Biochemist: How does the starting design, a 68-residue minibinder, sit on its target, RNA polymerase sigma-70 factor?

Target sequence: MQAHPLTFNTIYKQYYKRAIAFVKSYIHDDLATEDIVSEAMISVWKNIDLNRKEGITAYLLCVLKSRTLDYLRCRKRELQMKEDVEVWMNREVEYQTEALESCTTDGIFKQEILDIAKNTLETLPEKTRLVFEMSRNEALTHREIADKLGVSEKAVQYHITRALKALHKTLRNYLPIFLFLFGA

Starting design: PSRRERRRRLRERDEAEYRALIARLDEAFAAVSSGRRAATPEYVREMMRVADRAWDLYIEILLDEAEE

Folding the sequences together gives this model.
Amino acid sequence: MQAHPLTFNTIYKQYYKRAIAFVKSYIHDDLATEDIVSEAMISVWKNIDLNRKEGITAYLLCVLKSRTLDYLRCRKRELQMKEDVEVWMNREVEYQTEALESCTTDGIFKQEILDIAKNTLETLPEKTRLVFEMSRNEALTHREIADKLGVSEKAVQYHITRALKALHKTLRNYLPIFLFLFGA
Amino acid sequence: PSRRERRRRLRERDEAEYRALIARLDEAFAAVSSGRRAATPEYVREMMRVADRAWDLYIEILLDEAEE
């Protein structure tokens, strides 16, 4: 056993609640959640240089993602084999599996978010994208944009809101990862 | 006021709001962890709204930084 009880306890106290919150974002089974987190904490202790705190957080996130996906995939197979399973249970597990699979945890977080945001903006109607870019890049007020485009300020607000809602929708799956990385 | 000055002021305002929301989340986590505050469903929902706003600001700040 290579564990140092005091050092392991310090890491456990620092990360346990964040890890629990992360896994609970995807599954509702409290016992499975505790098992996943406990195994991930042990994995972190066994397989990473504890002198690099930034490495610990990223590694733990990768392990949590991997083990949570393993649980969801196993649960999905179990539900598919049962004749009396409610359809919503299967849909919930499938939704959470796809949400977590879509997120990259082994790359540069900021660049991944930025890439998705840029792609989202490119899918917007041209006028919506133009209005959003005028607001952010040129720092024009809604009134200035409205005057320049010959539209109402309400129309400008509509386009800005539409762009922001699209960004929120395409990036919402990263919220649990964001909270794990930047929470507490 | 120049457009560069207005952009700088907006970014500084957004960054200040972001820092305040993150500080509020950190305080909420500490209070619940210490037992000073209960994690009632109402309180958790309020903190999730704070987290959503902080996330939206983070995305906007990140997009603004990329234009430099």

Structural biologist: It lies against the target with two helices. On the second, Trp55, Tyr58, Ile59, Leu62 and Leu63 meet a largely hydrophobic surface that includes target Phe109, Ile113, Phe132, Leu171 and Phe178. On the first, Asp14 forms a salt bridge with target Arg136, and Phe29 rests against target Lys17 and Ala184. All structures and outcomes here are computed predictions, untested by experiment. Each trial is compared with the reference, the best design so far.

Biochemist: Does Asp26Arg give the binder better affinity than the starting design has?

Structural biologist: Yes, better predicted affinity. On the first helix, Asp26 lies against target Ala184, whereas arginine only grazes Phe182. Elsewhere, binder Arg6 trades a salt bridge with target Glu144 for a hydrogen bond to the Glu138 backbone, and binder Phe29 and Ser33 lose their packing against target Lys17. Removing a negative charge near the target chain's C-terminus may help, though the contacts offer no clear explanation. Arg26 is carried forward.

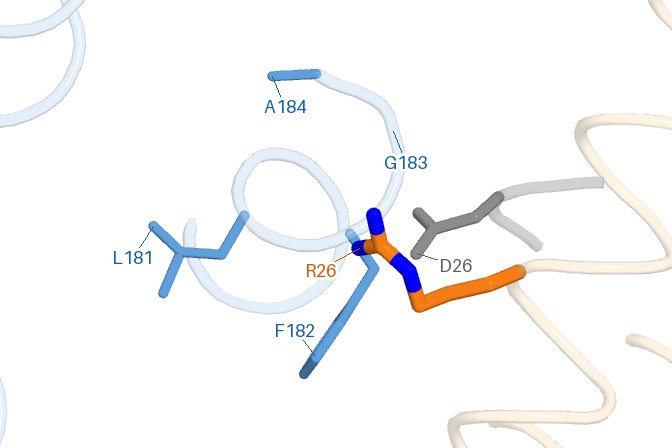
Asp26Arg near target Leu181, Phe182, Gly183 and Ala184, with the old side chain gray, the new one orange and target residues blue. Each close-up shows one of several predicted models, with close polar atoms joined by dashes; a bond that most other predictions lack is treated as absent in the text.

Biochemist: Is the Leu63Gln variant a stronger binder than the reference?

Structural biologist: No, it is predicted to be far weaker. Leu63, on the second helix, nestles against target Ala117, Leu121 and Phe132. The variant cannot be placed reliably, but a polar amide would probably lack hydrogen-bond partners among those nonpolar side chains.

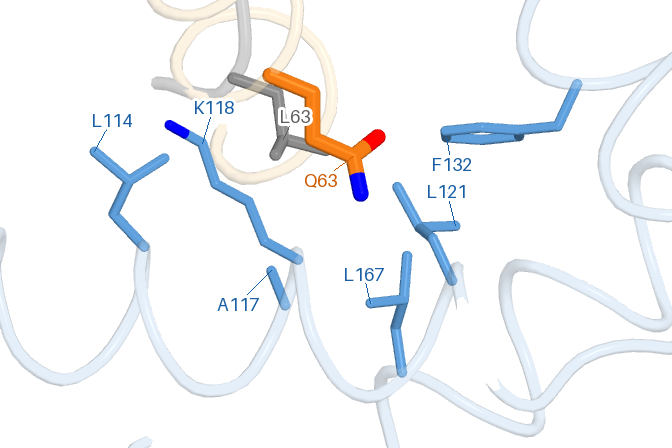
Leu63Gln overlaid on the reference pose, near target Ala117, Leu121 and Phe132.

Biochemist: Is Leu62Ala likely to harm binding?

Structural biologist: Yes, the predicted harm is large. Leu62 reaches from the second helix to target Ile113 and Leu114, and with alanine no dependable binding arrangement emerges. A methyl group is presumably too short to cover that surface.

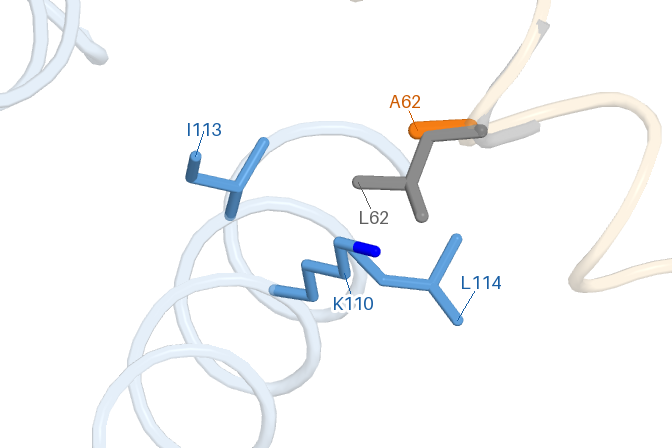
Leu62Ala overlaid on the reference pose, beside target Lys110, Ile113 and Leu114.

Biochemist: Would Arg26Val make a stronger or a weaker candidate?

Structural biologist: Much weaker, the predictions suggest, and its placement is uncertain. Arg26 only brushes target Phe182, so that contact hardly explains the drop. Valine lacks arginine's charge and reach, and its branching near the backbone suits helices poorly; any of these could matter.

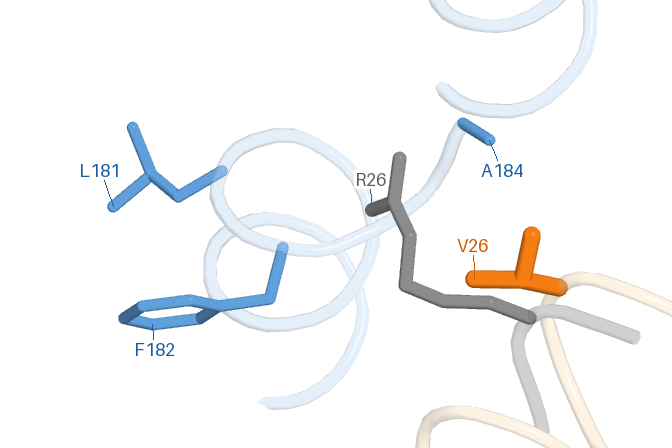
Arg26Val with target Leu181, Phe182 and Ala184.

Biochemist: What does Arg6Trp do to binding?

Structural biologist: It severely impairs predicted binding. Arg6, early in the first helix, forms a salt bridge with target Glu138 and a hydrogen bond to its backbone. The variant has no trustworthy pose. A bulky, neutral ring probably cannot replace arginine's polar hold on this loop.

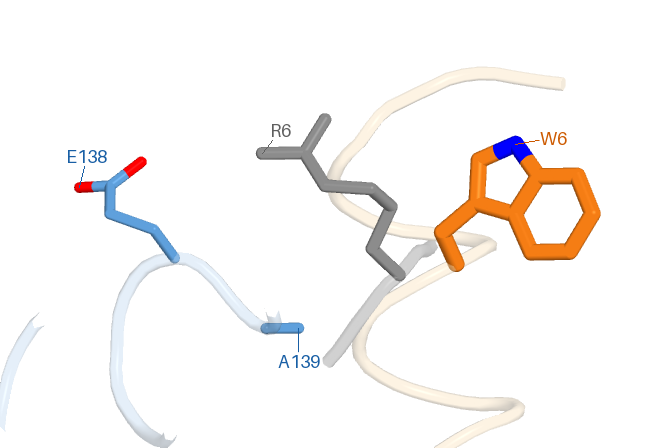
Arg6Trp overlaid on the reference pose, by target Glu138 and Ala139.

Biochemist: Does Leu63Arg give better affinity than the reference has?

Structural biologist: No, far poorer predicted affinity, with no convincing fit to the target. Arginine would bring a charge to where leucine meets target Ala117, Leu121 and Phe132. Together with the glutamine result, this suggests that the patch needs a nonpolar partner.

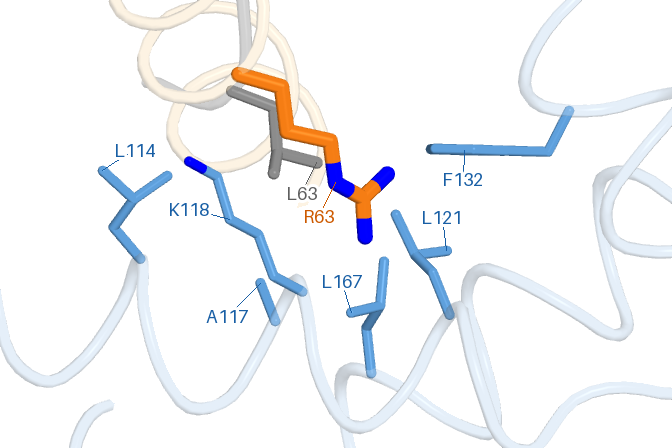
Leu63Arg overlaid on the reference pose, near target Ala117, Leu121 and Phe132.

Biochemist: Is the Ala54Met variant a stronger binder than the reference?

Structural biologist: No, it is computed to be much weaker. Ala54, on the second helix, sits against target Phe178. Methionine may simply be too large for that space, although the variant's structure is too uncertain to show a clash.

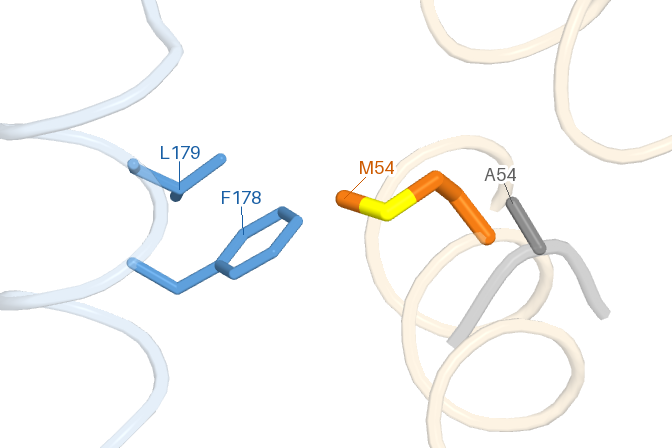
Ala54Met beside target Phe178 and Leu179.

Biochemist: Is Trp55Phe likely to be harmful?

Structural biologist: No, it is predicted to benefit binding. On the second helix, tryptophan contacts target His168, Tyr174, Leu175 and Phe178. Phenylalanine keeps the last three and exchanges His168 for Leu171, so the smaller ring may settle better into this hydrophobic surface. Binder Arg7 and Glu67 also pick up contacts with target Asn137. Phe55 joins the reference.

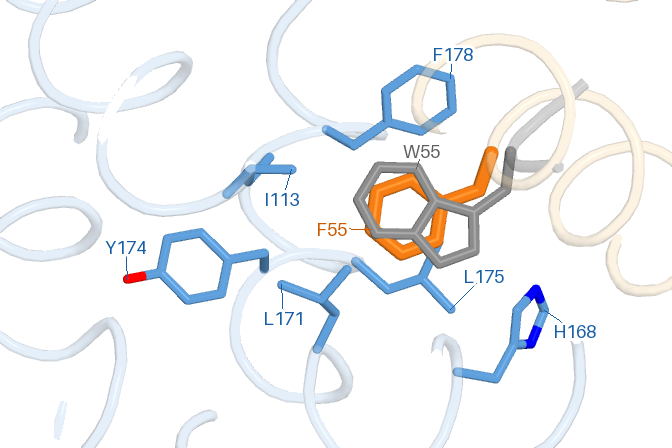
Trp55Phe among target His168, Leu171, Tyr174, Leu175 and Phe178.

Biochemist: Would Glu60Leu make a stronger or a weaker candidate?

Structural biologist: Stronger, by prediction. Glu60, on the second helix, forms a salt bridge with target Arg136. Leucine gives that up but still lies against Arg136, and also reaches target Phe132 and Leu164. Covering those nonpolar side chains seems to be worth more than the charge pair. Leu60 is kept.

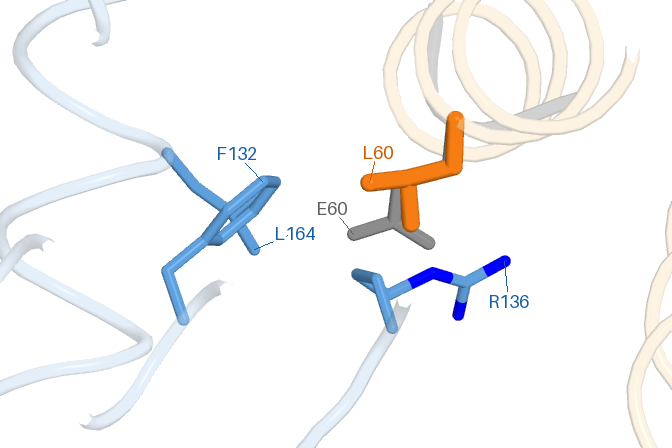
Glu60Leu with target Phe132, Arg136 and Leu164.

Biochemist: Explain what Ile59Asn does to binding.

Structural biologist: It greatly impairs modelled binding. Ile59 lies between Phe55 and Leu63 along one face of the second helix and touches target Leu171. Asparagine leaves the complex without a reliable arrangement, plausibly because it interrupts that hydrophobic stripe with a polar group.

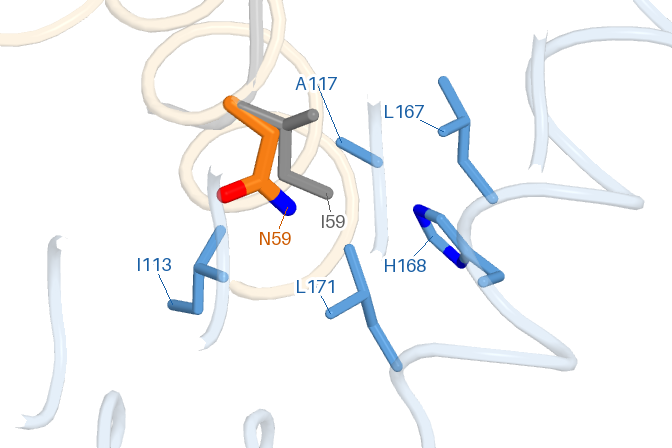
Ile59Asn overlaid on the reference pose, near target Ile113, Leu167 and Leu171.

Biochemist: Does Met48Gln improve on the reference's affinity?

Structural biologist: Yes, the predicted affinity is better. Met48, on the second helix, has no consistent target contact, and glutamine only skims target Leu175, so the local contacts do not explain the gain. Farther away, binder Arg26 now meets target Ala184 and binder Phe29 meets target Lys17 and Arg18, while binder Tyr58 leaves target Ile113. The binder may be seated a little differently. Gln48 is carried forward.

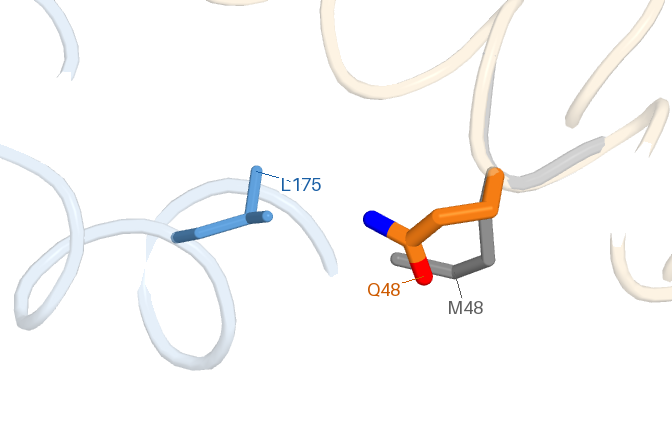
Met48Gln near target Leu175, with the earlier binder overlaid on the variant's pose.

Biochemist: Is the Phe29Met variant a stronger binder than the reference?

Structural biologist: No, it is expected to be weaker. Phe29, on the first helix, spans target Lys17, Arg18 and Ala184, while methionine contacts Gly183 and Ala184. The backbone hydrogen bond from binder Ser33 to target Lys17 also disappears. A flat aromatic ring probably suits those long, positively charged side chains better.

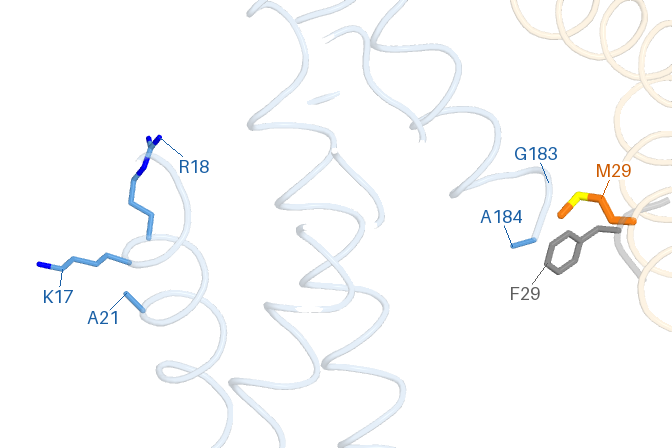
Phe29Met with target Lys17, Arg18, Gly183 and Ala184.

Biochemist: Is Tyr58Ile likely to harm binding?

Structural biologist: Yes, it is predicted to be very harmful. From the second helix, Tyr58 contacts target Phe109, Phe178 and Phe182, and isoleucine retains only Phe178. Binder Arg26, Phe29 and Ser33 lose contacts too. Hydrophobicity alone appears insufficient here, since bridging this aromatic cluster probably takes the reach of a ring.

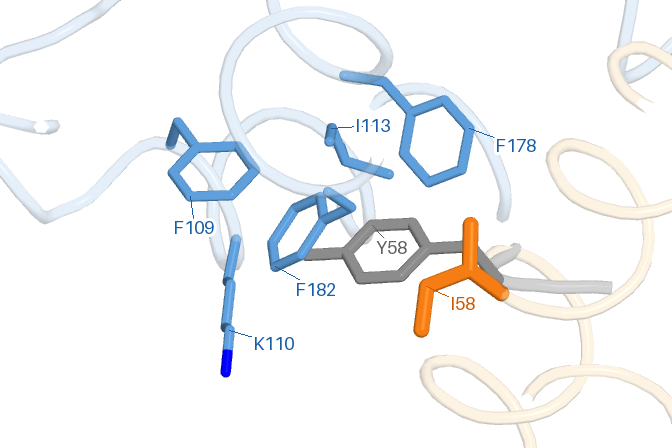
Tyr58Ile among target Phe109, Ile113, Phe178 and Phe182.

Biochemist: Would Asp52Thr be a stronger or a weaker candidate?

Structural biologist: Weaker, according to the prediction. Asp52, on the second helix, rests against target His168, which threonine scarcely reaches. Binder Arg7, Arg26 and Phe29 also lose some packing. Aspartate's charge or shape may suit the histidine better, though no salt bridge is predicted between them.

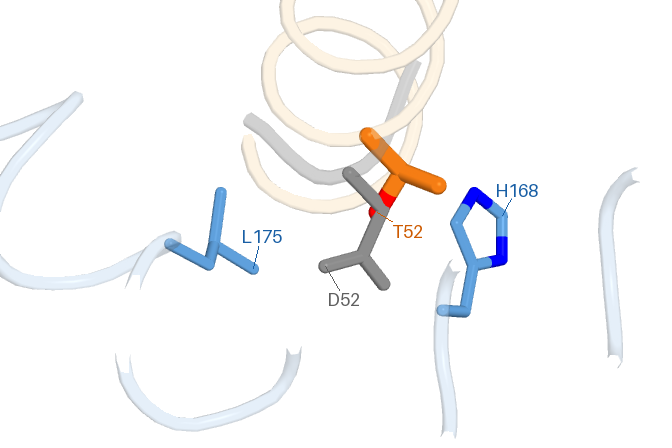
Asp52Thr beside target His168 and Leu175.

Biochemist: What does Phe55Leu do to binding?

Structural biologist: It sharply impairs predicted binding. Leucine keeps target Leu175 and gains His168, but gives up Leu171, Tyr174 and Phe178. Binder Arg7 and Arg26 lose hydrogen bonds to the target backbone, and a new salt bridge from binder Glu65 to target Lys110 apparently cannot compensate. This site seems to prefer an aromatic ring, with phenylalanine fitting better than tryptophan.

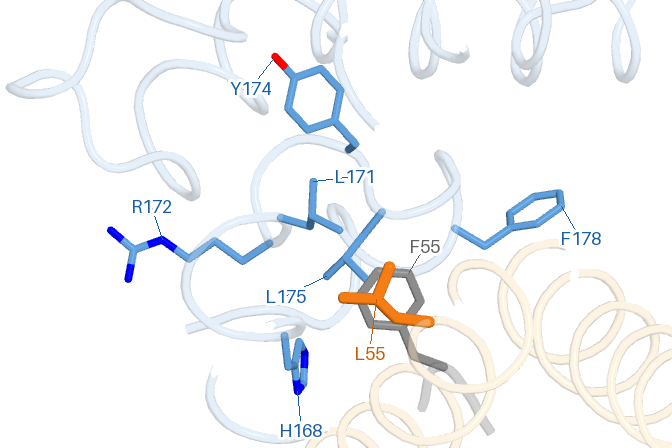
Phe55Leu among target His168, Leu171, Tyr174, Leu175 and Phe178.

Biochemist: Does Leu62Lys give better affinity than the reference has?

Structural biologist: No, about equal predicted affinity. In this reference, Leu62 contacts target Lys110 and Ile113, while lysine contacts Lys110 and Leu114. Binder Phe55 gains a contact, and Ile59 and Leu63 lose some packing. Lysine's long hydrocarbon stem can probably stand in for leucine, as alanine's methyl cannot, with its charged tip left in water. The reference keeps Leu62.

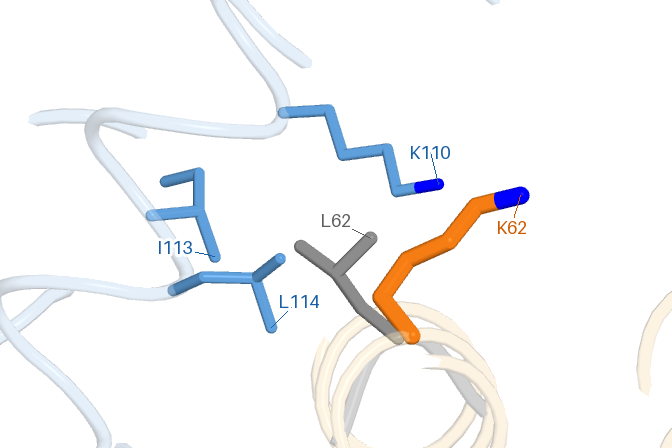
Leu62Lys beside target Lys110, Ile113 and Leu114.

Biochemist: Is the Leu62Glu variant a stronger binder than the reference?

Structural biologist: No, it is predicted to be weaker. Glutamate touches target Lys110 without forming a salt bridge and loses Ile113. Binder Arg26 also leaves target Ala184, and binder Ile59 leaves target Leu167. Across the variants at position 62, nonpolar reach seems to matter most, and glutamate offers less of it than leucine or lysine.

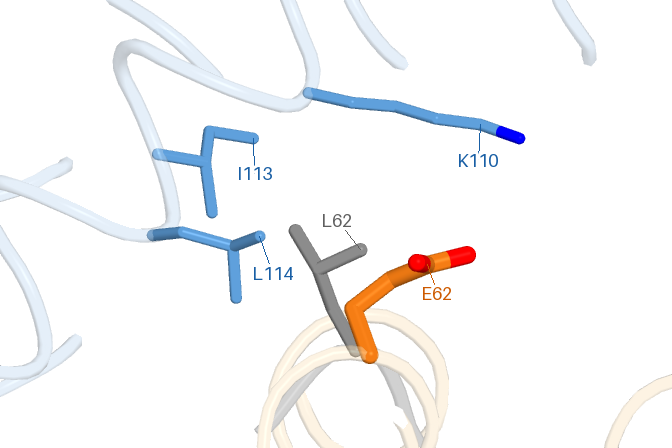
Leu62Glu beside target Lys110, Ile113 and Leu114.

Biochemist: Which design comes out best overall?

Structural biologist: The one carrying Asp26Arg + Met48Gln + Trp55Phe + Glu60Leu. Its predicted binding is far better than the starting design's, and its interface is modelled with confidence.

Its sequence: PSRRERRRRLRERDEAEYRALIARLREAFAAVSSGRRAATPEYVREMQRVADRAFDLYILILLDEAEE

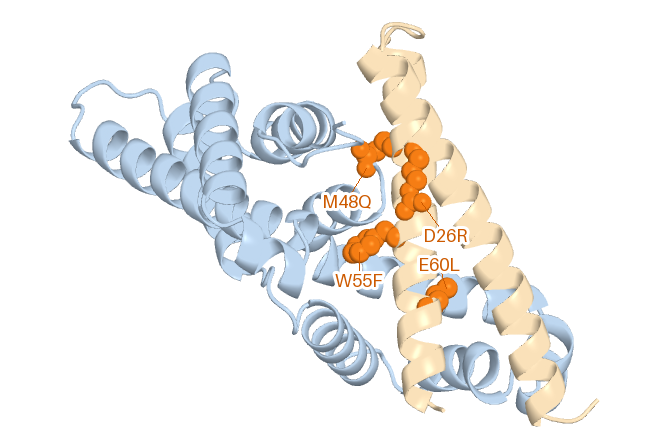
The whole final complex, with the target pale blue, the binder pale orange and the side chains that differ from the start as orange spheres.

Biochemist: What does this target want from a binder?

Structural biologist: The predictions favor a continuous hydrophobic face on the second helix. That means phenylalanine at 55 against target Leu171, Tyr174, Leu175 and Phe178, and tyrosine at 58 across the target's phenylalanine cluster. Nonpolar side chains at 59, 60 and 63 extend the face toward target Leu121, Phe132 and Leu164. Position 54 does better small, and 62 needs enough hydrocarbon length, from leucine or lysine. Aspartate is favored at 52 beside target His168, as is glutamine at 48, for less clear reasons.

On the first helix, they favor arginine at 6 for target Glu138, arginine at 26, which in the best design hydrogen-bonds to the backbone of target Phe182, and phenylalanine at 29 against target Lys17 and Arg18. They argue against tryptophan at 6, valine or aspartate at 26, and alanine or glutamate at 62. More broadly, they disfavor added bulk at 54, loss of the rings at 29, 55 or 58, and polar or charged side chains at 59, 60 or 63.